# Side-chain edits to a minibinder against CbiX

The starting design is a 70-residue minibinder with three helices and one strand, set against CbiX from Planktothrix. All structures and binding effects here are predictions from computer-generated interfaces, and none is measured.

Target sequence: MAKHLGELPGCSLVGTATLELAPLPLHQQIQNFAKLSQYWGYSQVQILPLFLSSGVHVNTDLPEEISIAQAQIGSEIKLNLLPYFGSKVNRLAPLISTKMATVEIDNWILIAHGSRHLEGNQPIEQLAAQIGAIPAYWSVTPNLETQIQVLIASGVNRIGIIPYFMFSGGISDAIAQSIKQFSEQFPTVKFDLISPLEIDENLVNLIRDLLL

Starting binder sequence: MSESEKKIFKLKKVLKKALESDDEYLRGAAAAFLLIIEKIENGDFDIVFMTKSKNPKKVLEKLEEIAKEV

The predicted pose of the binder on its target:
Amino acid sequence: MAKHLGELPGCSLVGTATLELAPLPLHQQIQNFAKLSQYWGYSQVQILPLFLSSGVHVNTDLPEEISIAQAQIGSEIKLNLLPYFGSKVNRLAPLISTKMATVEIDNWILIAHGSRHLEGNQPIEQLAAQIGAIPAYWSVTPNLETQIQVLIASGVNRIGIIPYFMFSGGISDAIAQSIKQFSEQFPTVKFDLISPLEIDENLVNLIRDLLL
Amino acid sequence: MSESEKKIFKLKKVLKKALESDDEYLRGAAAAFLLIIEKIENGDFDIVFMTKSKNPKKVLEKLEEIAKEV
């Protein structure tokens, strides 16, 4: 799609990159896209990190790689680093709340990867508060088991679980397996796993608004 | 088809109709978002690059108009 669009006058150019296991360093991937954009007469590139949390990649690696790329390509084309996707808590909260409203559950856990750097968890804490969930983390405390036990000790018998991950994979599979095990351990408690970030019109419209 | 799938199908239909527009900025934006949807469906990237739209409000308004017709 993007290759064909580069042949049409006035078309926006789109590219993607991965941070790891890519054949080129990220700054070279950015430089290549910027040079192509400059060749076709564009003066600005929007760079959107599709991350739900801010870690070293968002706070350090990507800004450094963009700085290198900007220095190499000069000032005629500007590289605009947009806030990472997950930083838009006020835009994400209504999307997640809408999905939560499809079921009648009063007690929710938002489980995210988590960061040892406390600042990286603040947007997750804010999102959890806005949607009426308690936060849990995969890689740091409090973990999913802790938060489930807190709710059960308070007399809760139905818990909604929201895996806050951009794509399915090993961790989301491990969370689903853990919930199966908790269901066996606590047979009087019902657990519902609700994916908040299914590809839908609202998610795509948010990405569109950020890139335009 | 789930409700989510129905809404994405409608959005793709709106974007495909926008590709037929004589507005080059609308065509460019529509093509870019069709590609972004495809990439998100496949889950194979961390970062999106896109050339900045010169007229983002007009693009959004025209997409809204097409959505009412579709």

The binder's strand, Asp46 to Thr51, lies between two target segments, making backbone hydrogen bonds to Leu13, Gly15 and Ala17 on one side and to Gln46, Leu48 and Leu50 on the other. Its side chains alternate in direction: Ile47 and Phe49 face a hydrophobic patch around target Leu26 and Ile30, while Val48 and Met50 face target Leu211. The binder's second helix covers target Val14, and all three helices touch the target's C-terminal stretch, from Ile199 to Leu212. Each step edits the running best, which at first is this design.

Step 1. The first edit is V48I. This binder is predicted to bind more strongly than the running best. Both valine and isoleucine keep the backbone pairing with target Leu48 and rest against target Leu50 and Leu211. The partners are unchanged, so the gain may come from an extra carbon filling the same hydrophobic space more fully, with the β-branching that suits a strand preserved. V48I is carried forward.

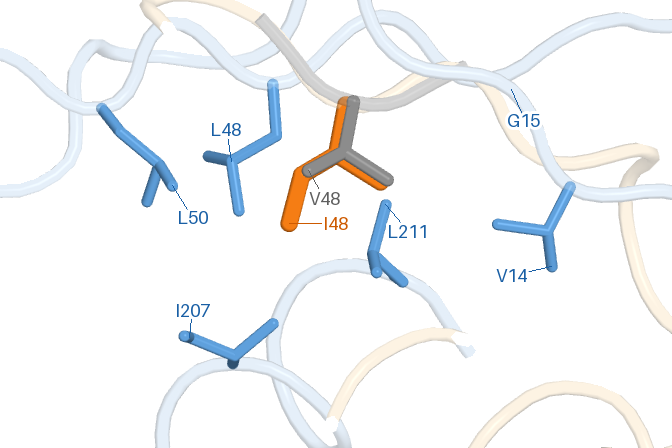
V48I is shown with the old side chain in gray, the new one in orange, and target residues including Leu48, Leu50 and Leu211 in blue. Here and below, any dashes link polar atoms that lie close in one sampled model; only those that persist from model to model count as bonds in the text.

Step 2. One would expect the D46N variant, compared with the running best, to bind the target about as tightly. At the start of the binder's strand, asparagine keeps the hydrogen bonds to the backbone of target Ala17, Leu19 and Leu50 and still touches Phe51, though packing against Thr18 and Leu19 falls away. The negative charge therefore seems dispensable. The running best retains Asp46.

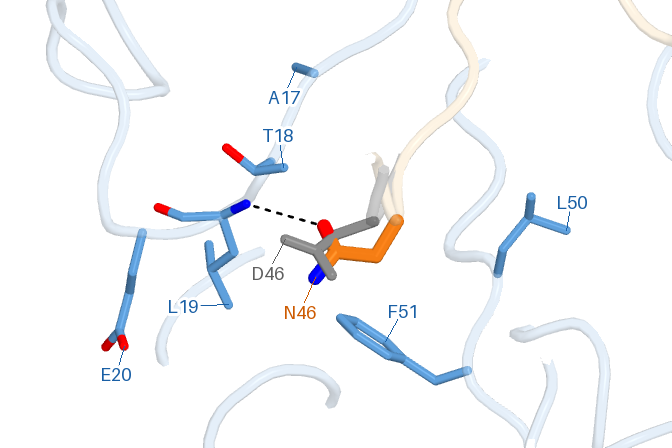
D46N is shown beside target Ala17, Thr18, Leu19, Leu50 and Phe51.

Step 3. If this binder is edited by M50S, it is predicted to bind less strongly. Methionine reaches from the strand to target Ser12, Val14 and Leu211. Serine keeps only the backbone pairing with target Gln46, and its short, polar side chain probably leaves a hydrophobic gap. Met50 stays.

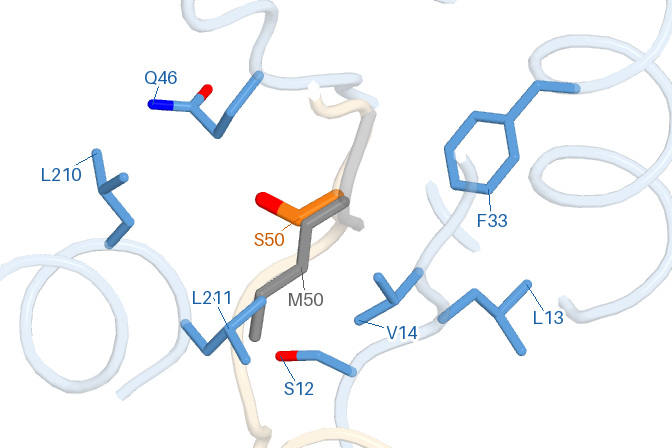
M50S is shown among target Ser12, Val14, Gln46 and Leu211.

Step 4. Should the binder carry I47E, its predicted affinity falls. Isoleucine on the strand nestles against target Leu19, Leu26 and Leu62. Glutamate leaves these for target Thr18, its backbone pairing moves from target Ala17 to Leu50, and the binder shifts. The likely cause is the cost of burying a charge among leucines. The edit is dropped.

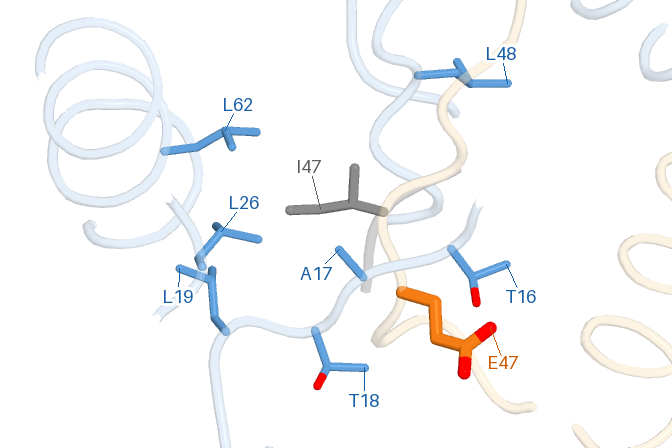
I47E is shown with target Ala17, Thr18, Leu19, Leu26 and Leu62.

Step 5. Within the binder, the I48W/M50W change greatly decreases the computed affinity. Ile48 and Met50 share one face of the strand, and both touch target Leu211. With tryptophans there, the binder cannot be placed reliably on the target. Two indole rings probably overfill the space, although neither edit can be blamed alone. Both are dropped.

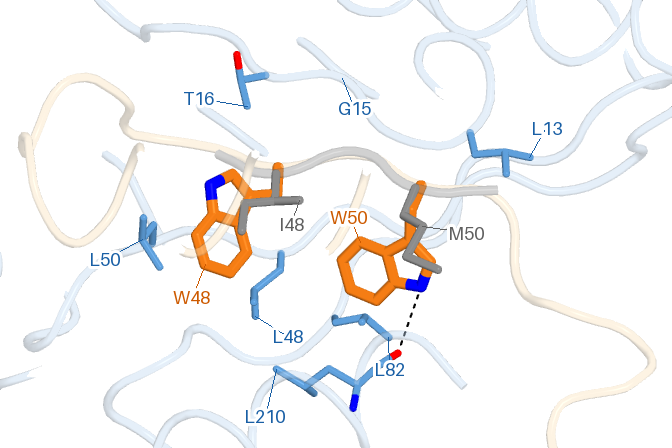
I48W/M50W is shown near target Leu13, Leu48, Leu50, Leu82 and Leu210.

Step 6. Next comes G28N/F45I. This binder is predicted to bind more strongly than the running best. In the second helix, Gly28 only grazes target residues 10 to 12, whereas asparagine reaches target Leu13. In the loop before the strand, isoleucine keeps phenylalanine's contacts with target Thr16 and Leu50 and adds Phe167. Either site could supply the gain through closer packing, and the two edits are carried forward together.

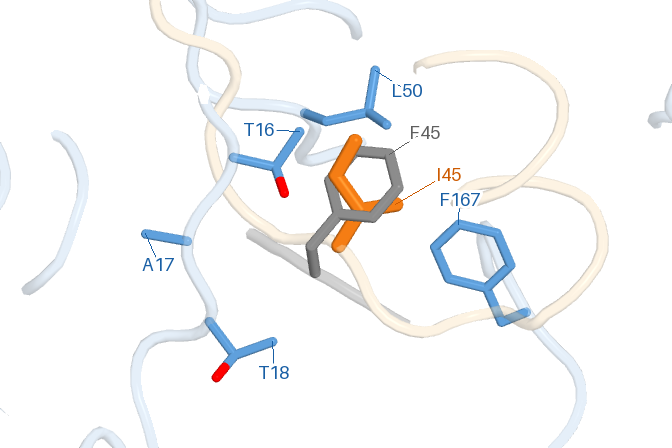
F45I is shown against target Thr16, Leu50 and Phe167.

Step 7. One would expect the F49L variant to bind far more weakly than the running best. In mid-strand, the phenylalanine ring spreads across target Gly15, Ala17, Leu26, Gln29, Ile30, Phe33 and Ile47. Leucine picks up target Val45 but loses Ala17, Leu26 and Gln29, and the binder settles differently. Hydrophobicity alone appears insufficient, perhaps because a broad, flat ring better covers the space over target Gly15. The edit is dropped.

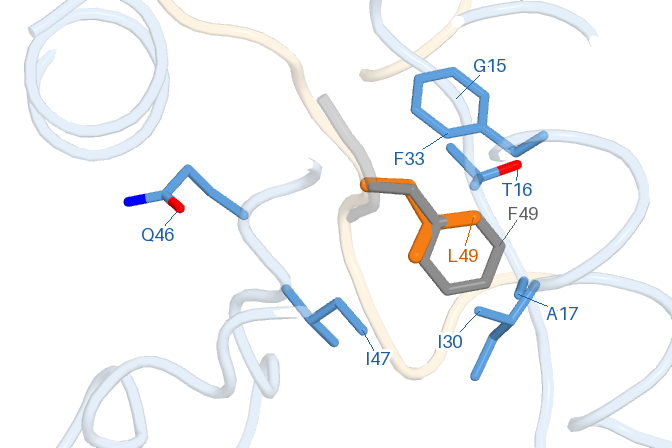
F49L is shown with target Gly15, Ala17, Ile30, Phe33 and Ile47.

Step 8. If this binder is edited by I40N/P56F, it is expected to bind much less strongly. Ile40 in the second helix touches target Ile199, and Pro56 in the third touches target Leu212. The variant has no dependable bound arrangement. Asparagine may spoil a hydrophobic contact, or phenylalanine may crowd the target's C-terminus, but the pair does not separate these possibilities. Neither edit is kept.

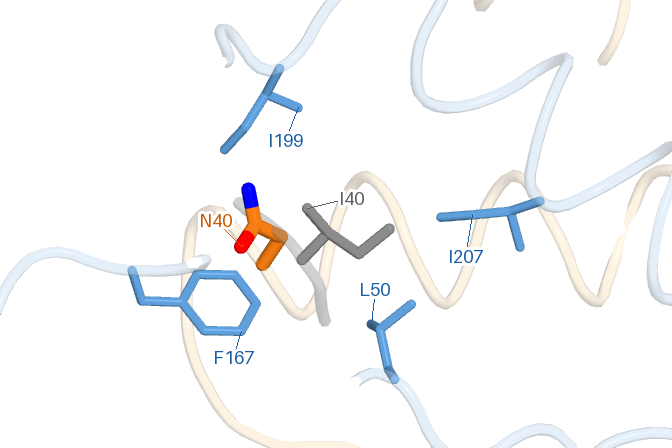
I40N, with the variant laid onto the earlier design's pose, is shown near target Leu50, Phe167, Ile199 and Ile207.

Step 9. Should the binder carry F49Y/K52R, its predicted affinity rises. Tyrosine keeps an aromatic ring against target Gly15, Ile30, Phe33 and Ile47, gaining Thr16 while giving up Ala17, Leu26 and Gln29. In the loop after the strand, arginine lies along target Gln44 and Gln46 as lysine does, and adds a hydrogen bond to Gln44. This step alone cannot say which edit helps. Both are carried forward.

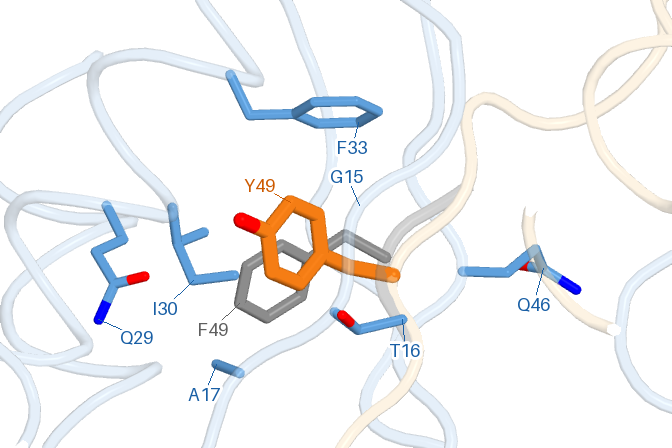
F49Y is shown with target Gly15, Thr16, Ile30 and Phe33.

Step 10. Within the binder, the R52K change increases the computed affinity. Lysine gives up the extra hydrogen bond to target Gln44 and makes one to the backbone of target Leu212, while the binder's helices gain contacts with target Leu5 and Leu8. R52K is carried forward. The running best now differs from that of step 6 only by F49Y, so the tyrosine earns the credit for step 9, though its contacts do not show why it surpasses phenylalanine.

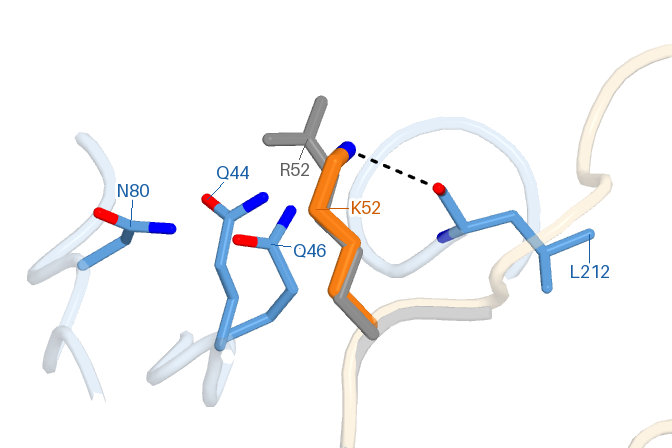
R52K is shown beside target Gln44, Gln46, Asn80 and Leu212.

Step 11. Now consider M50Y. This binder is predicted to bind far more weakly than the running best. Tyrosine keeps target Val14 but trades Leu211 for packing against Gln46, Leu82 and Leu210. The binder moves, and its Leu11 loses target Glu201 and Val204. Taken with the serine result, this suggests a space that needs filling but accepts a flexible chain more readily than a rigid ring. Met50 stays.

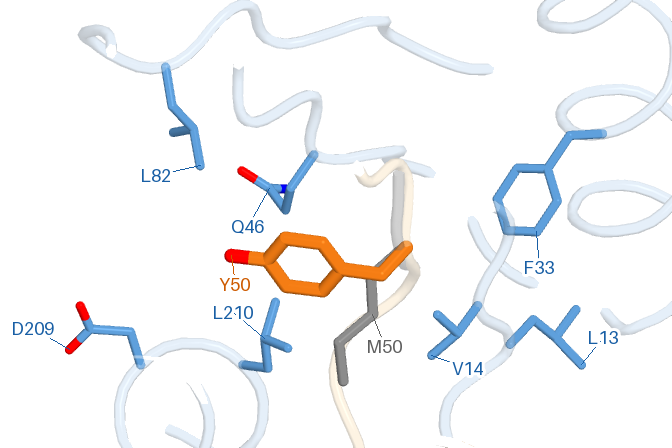
M50Y is shown among target Val14, Gln46, Leu82 and Leu210.

Step 12. One would expect the K7Q/A31L/F33L/I47V variant to bind more tightly than the running best. In the first helix, Lys7 hardly reaches the target, whereas glutamine lies against target Glu201 and hydrogen-bonds to its backbone. The other edits shed contacts. In the second helix, Leu31 only brushes the target where alanine touches its Leu8 and Gly10, and Leu33 keeps target Arg208 but loses Leu211 and Leu212. On the strand, Val47 holds target Leu19 and Leu62 without Leu26. Elsewhere, binder Asn28 gains a hydrogen bond to target Tyr42. The new polar contacts may outweigh the lost packing, but no edit is isolated. All four are carried forward.

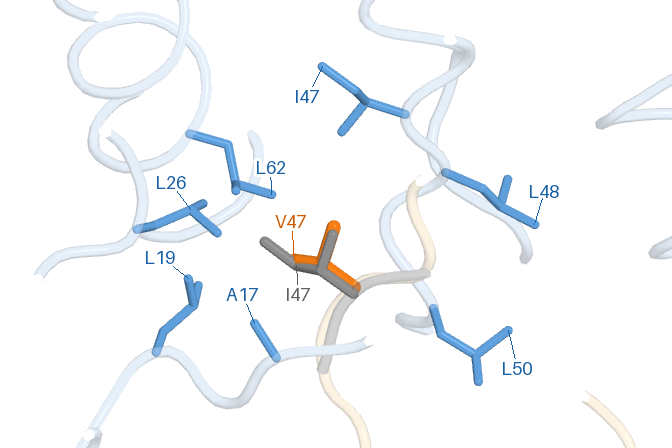
I47V is shown with target Ala17, Leu19, Leu26 and Leu62.

Step 13. If this binder is edited by K52T, it is predicted to bind much less strongly. Lys52 pairs with the backbone of target Gln44 and stretches along Gln44 and Gln46. With threonine, no trustworthy placement of the binder emerges. A short, branched side chain may be unable to follow those glutamines as lysine and arginine do. Lys52 stays.

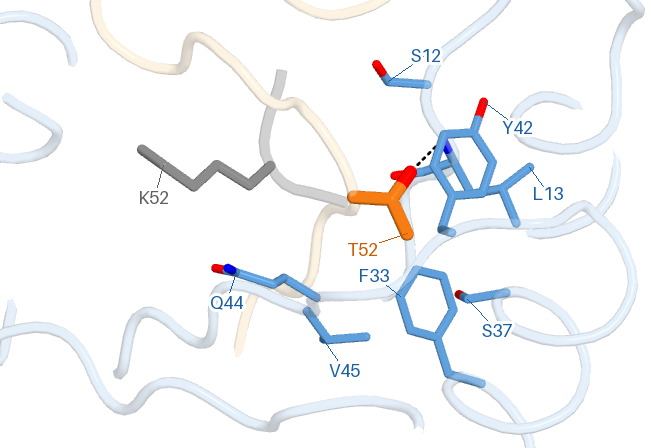
K52T is shown near target Tyr42, Gln44 and Val45.

Step 14. Should the binder carry K52H, its predicted affinity falls sharply. Again the complex is too uncertain for new contacts to be read. Histidine is shorter and stiffer than lysine and mostly uncharged, so the site beside target Gln44 and Gln46 may need length, positive charge or both. The edit is dropped.

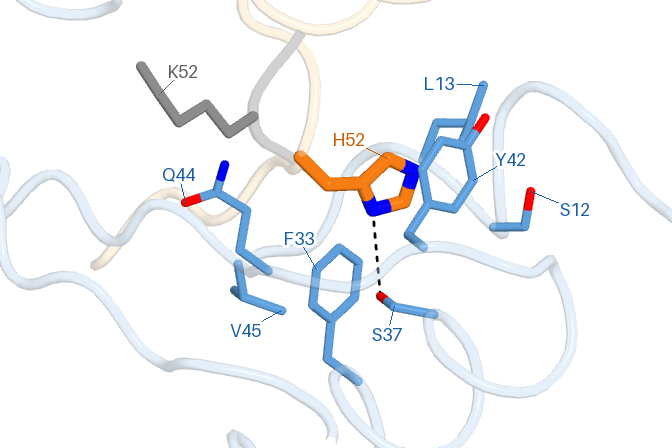
K52H is shown near target Ser37, Tyr42 and Gln44.

Step 15. Within the binder, the L11Y change leaves the computed affinity about the same. Leucine in the first helix touches target Val204. Tyrosine keeps that contact, reaches target Glu201 and Asn205, and hydrogen-bonds to Asn205 and Arg208. The added contacts bring no clear benefit, possibly because the new hydrogen bonds merely replace those made with water. Leu11 stays.

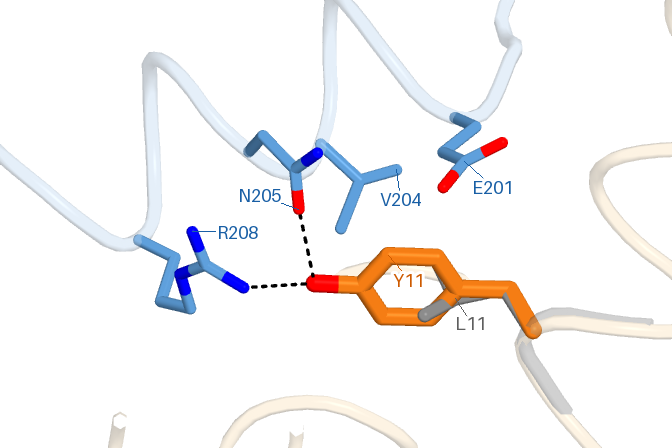
L11Y is shown against target Glu201, Val204, Asn205 and Arg208.

Step 16. The next edit is Y49M. This binder is predicted to bind far more weakly than the running best. Methionine keeps tyrosine's contacts with target Gly15, Thr16, Ile30 and Phe33 and adds Ile47, so the local contacts do not explain the loss. Farther away, binder Gln7 and Asn28 lose their hydrogen bonds to target Glu201 and Tyr42, which hints that the ring helps seat the whole binder. Tyr49 stays.

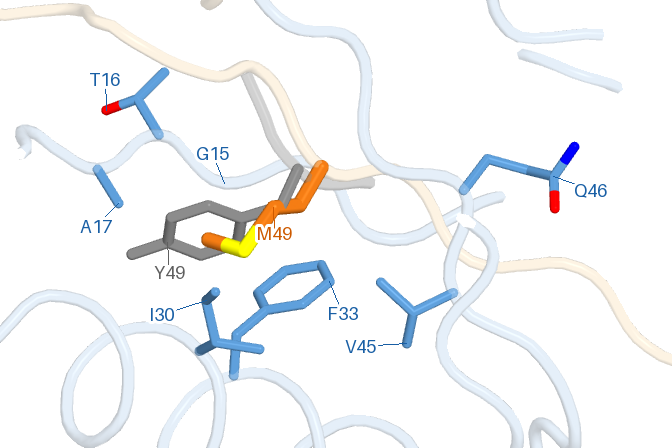
Y49M is shown with target Gly15, Thr16, Ile30 and Phe33.

Step 17. One would expect the Y49N variant to bind much more weakly than the running best. A small amide replaces the ring lying against target Ile30 and Phe33, and the binder finds no convincing position. Together with the leucine and methionine results, this points to a need for an aromatic side chain. The edit is dropped.

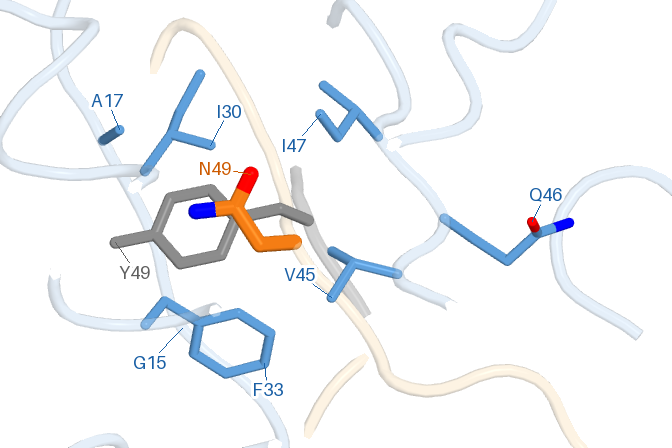
Y49N is shown among target Gly15, Ile30, Phe33 and Ile47.

The overall best is the design from step 12, which carries K7Q/G28N/A31L/F33L/F45I/I47V/V48I/F49Y. Its interface is modelled with confidence, and it is predicted to bind far more strongly than the starting design.

Final binder sequence: MSESEKQIFKLKKVLKKALESDDEYLRNAALALLLIIEKIENGDIDVIYMTKSKNPKKVLEKLEEIAKEV

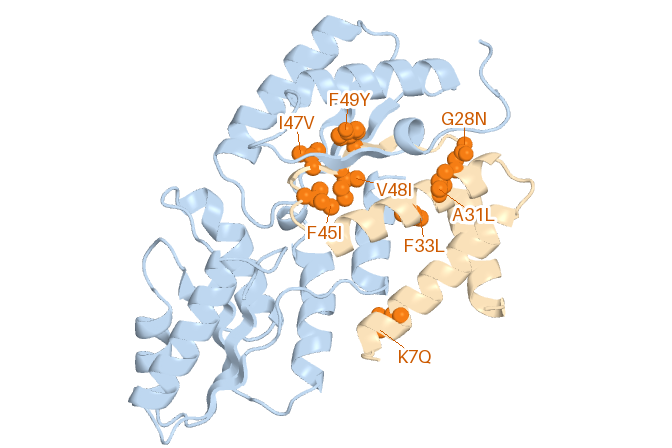
The final complex is shown with the target in pale blue, the binder in pale orange, and the side chains that differ from the start as orange spheres.

Against this target, the predictions favor a binder strand paired along both edges, with side chains fitted to each face. On one face, binder position 49 wants an aromatic ring, tyrosine ahead of phenylalanine, and position 47 suits valine or isoleucine among the target's leucines. On the other, isoleucine at 48 and methionine at 50 do best beside target Leu211. Just past the strand, position 52 favors a long, basic side chain, with lysine ahead of arginine.

Binder Asn28 and Ile45 are supported only as a pair, and Gln7, Leu31, Leu33 and Val47 only as a group. Asparagine at 46 and tyrosine at 11 are tolerated without clear gain. The predictions argue against a negative charge at 47, a nonaromatic residue at 49, serine or tyrosine at 50, threonine or histidine at 52, and the combinations I48W/M50W and I40N/P56F.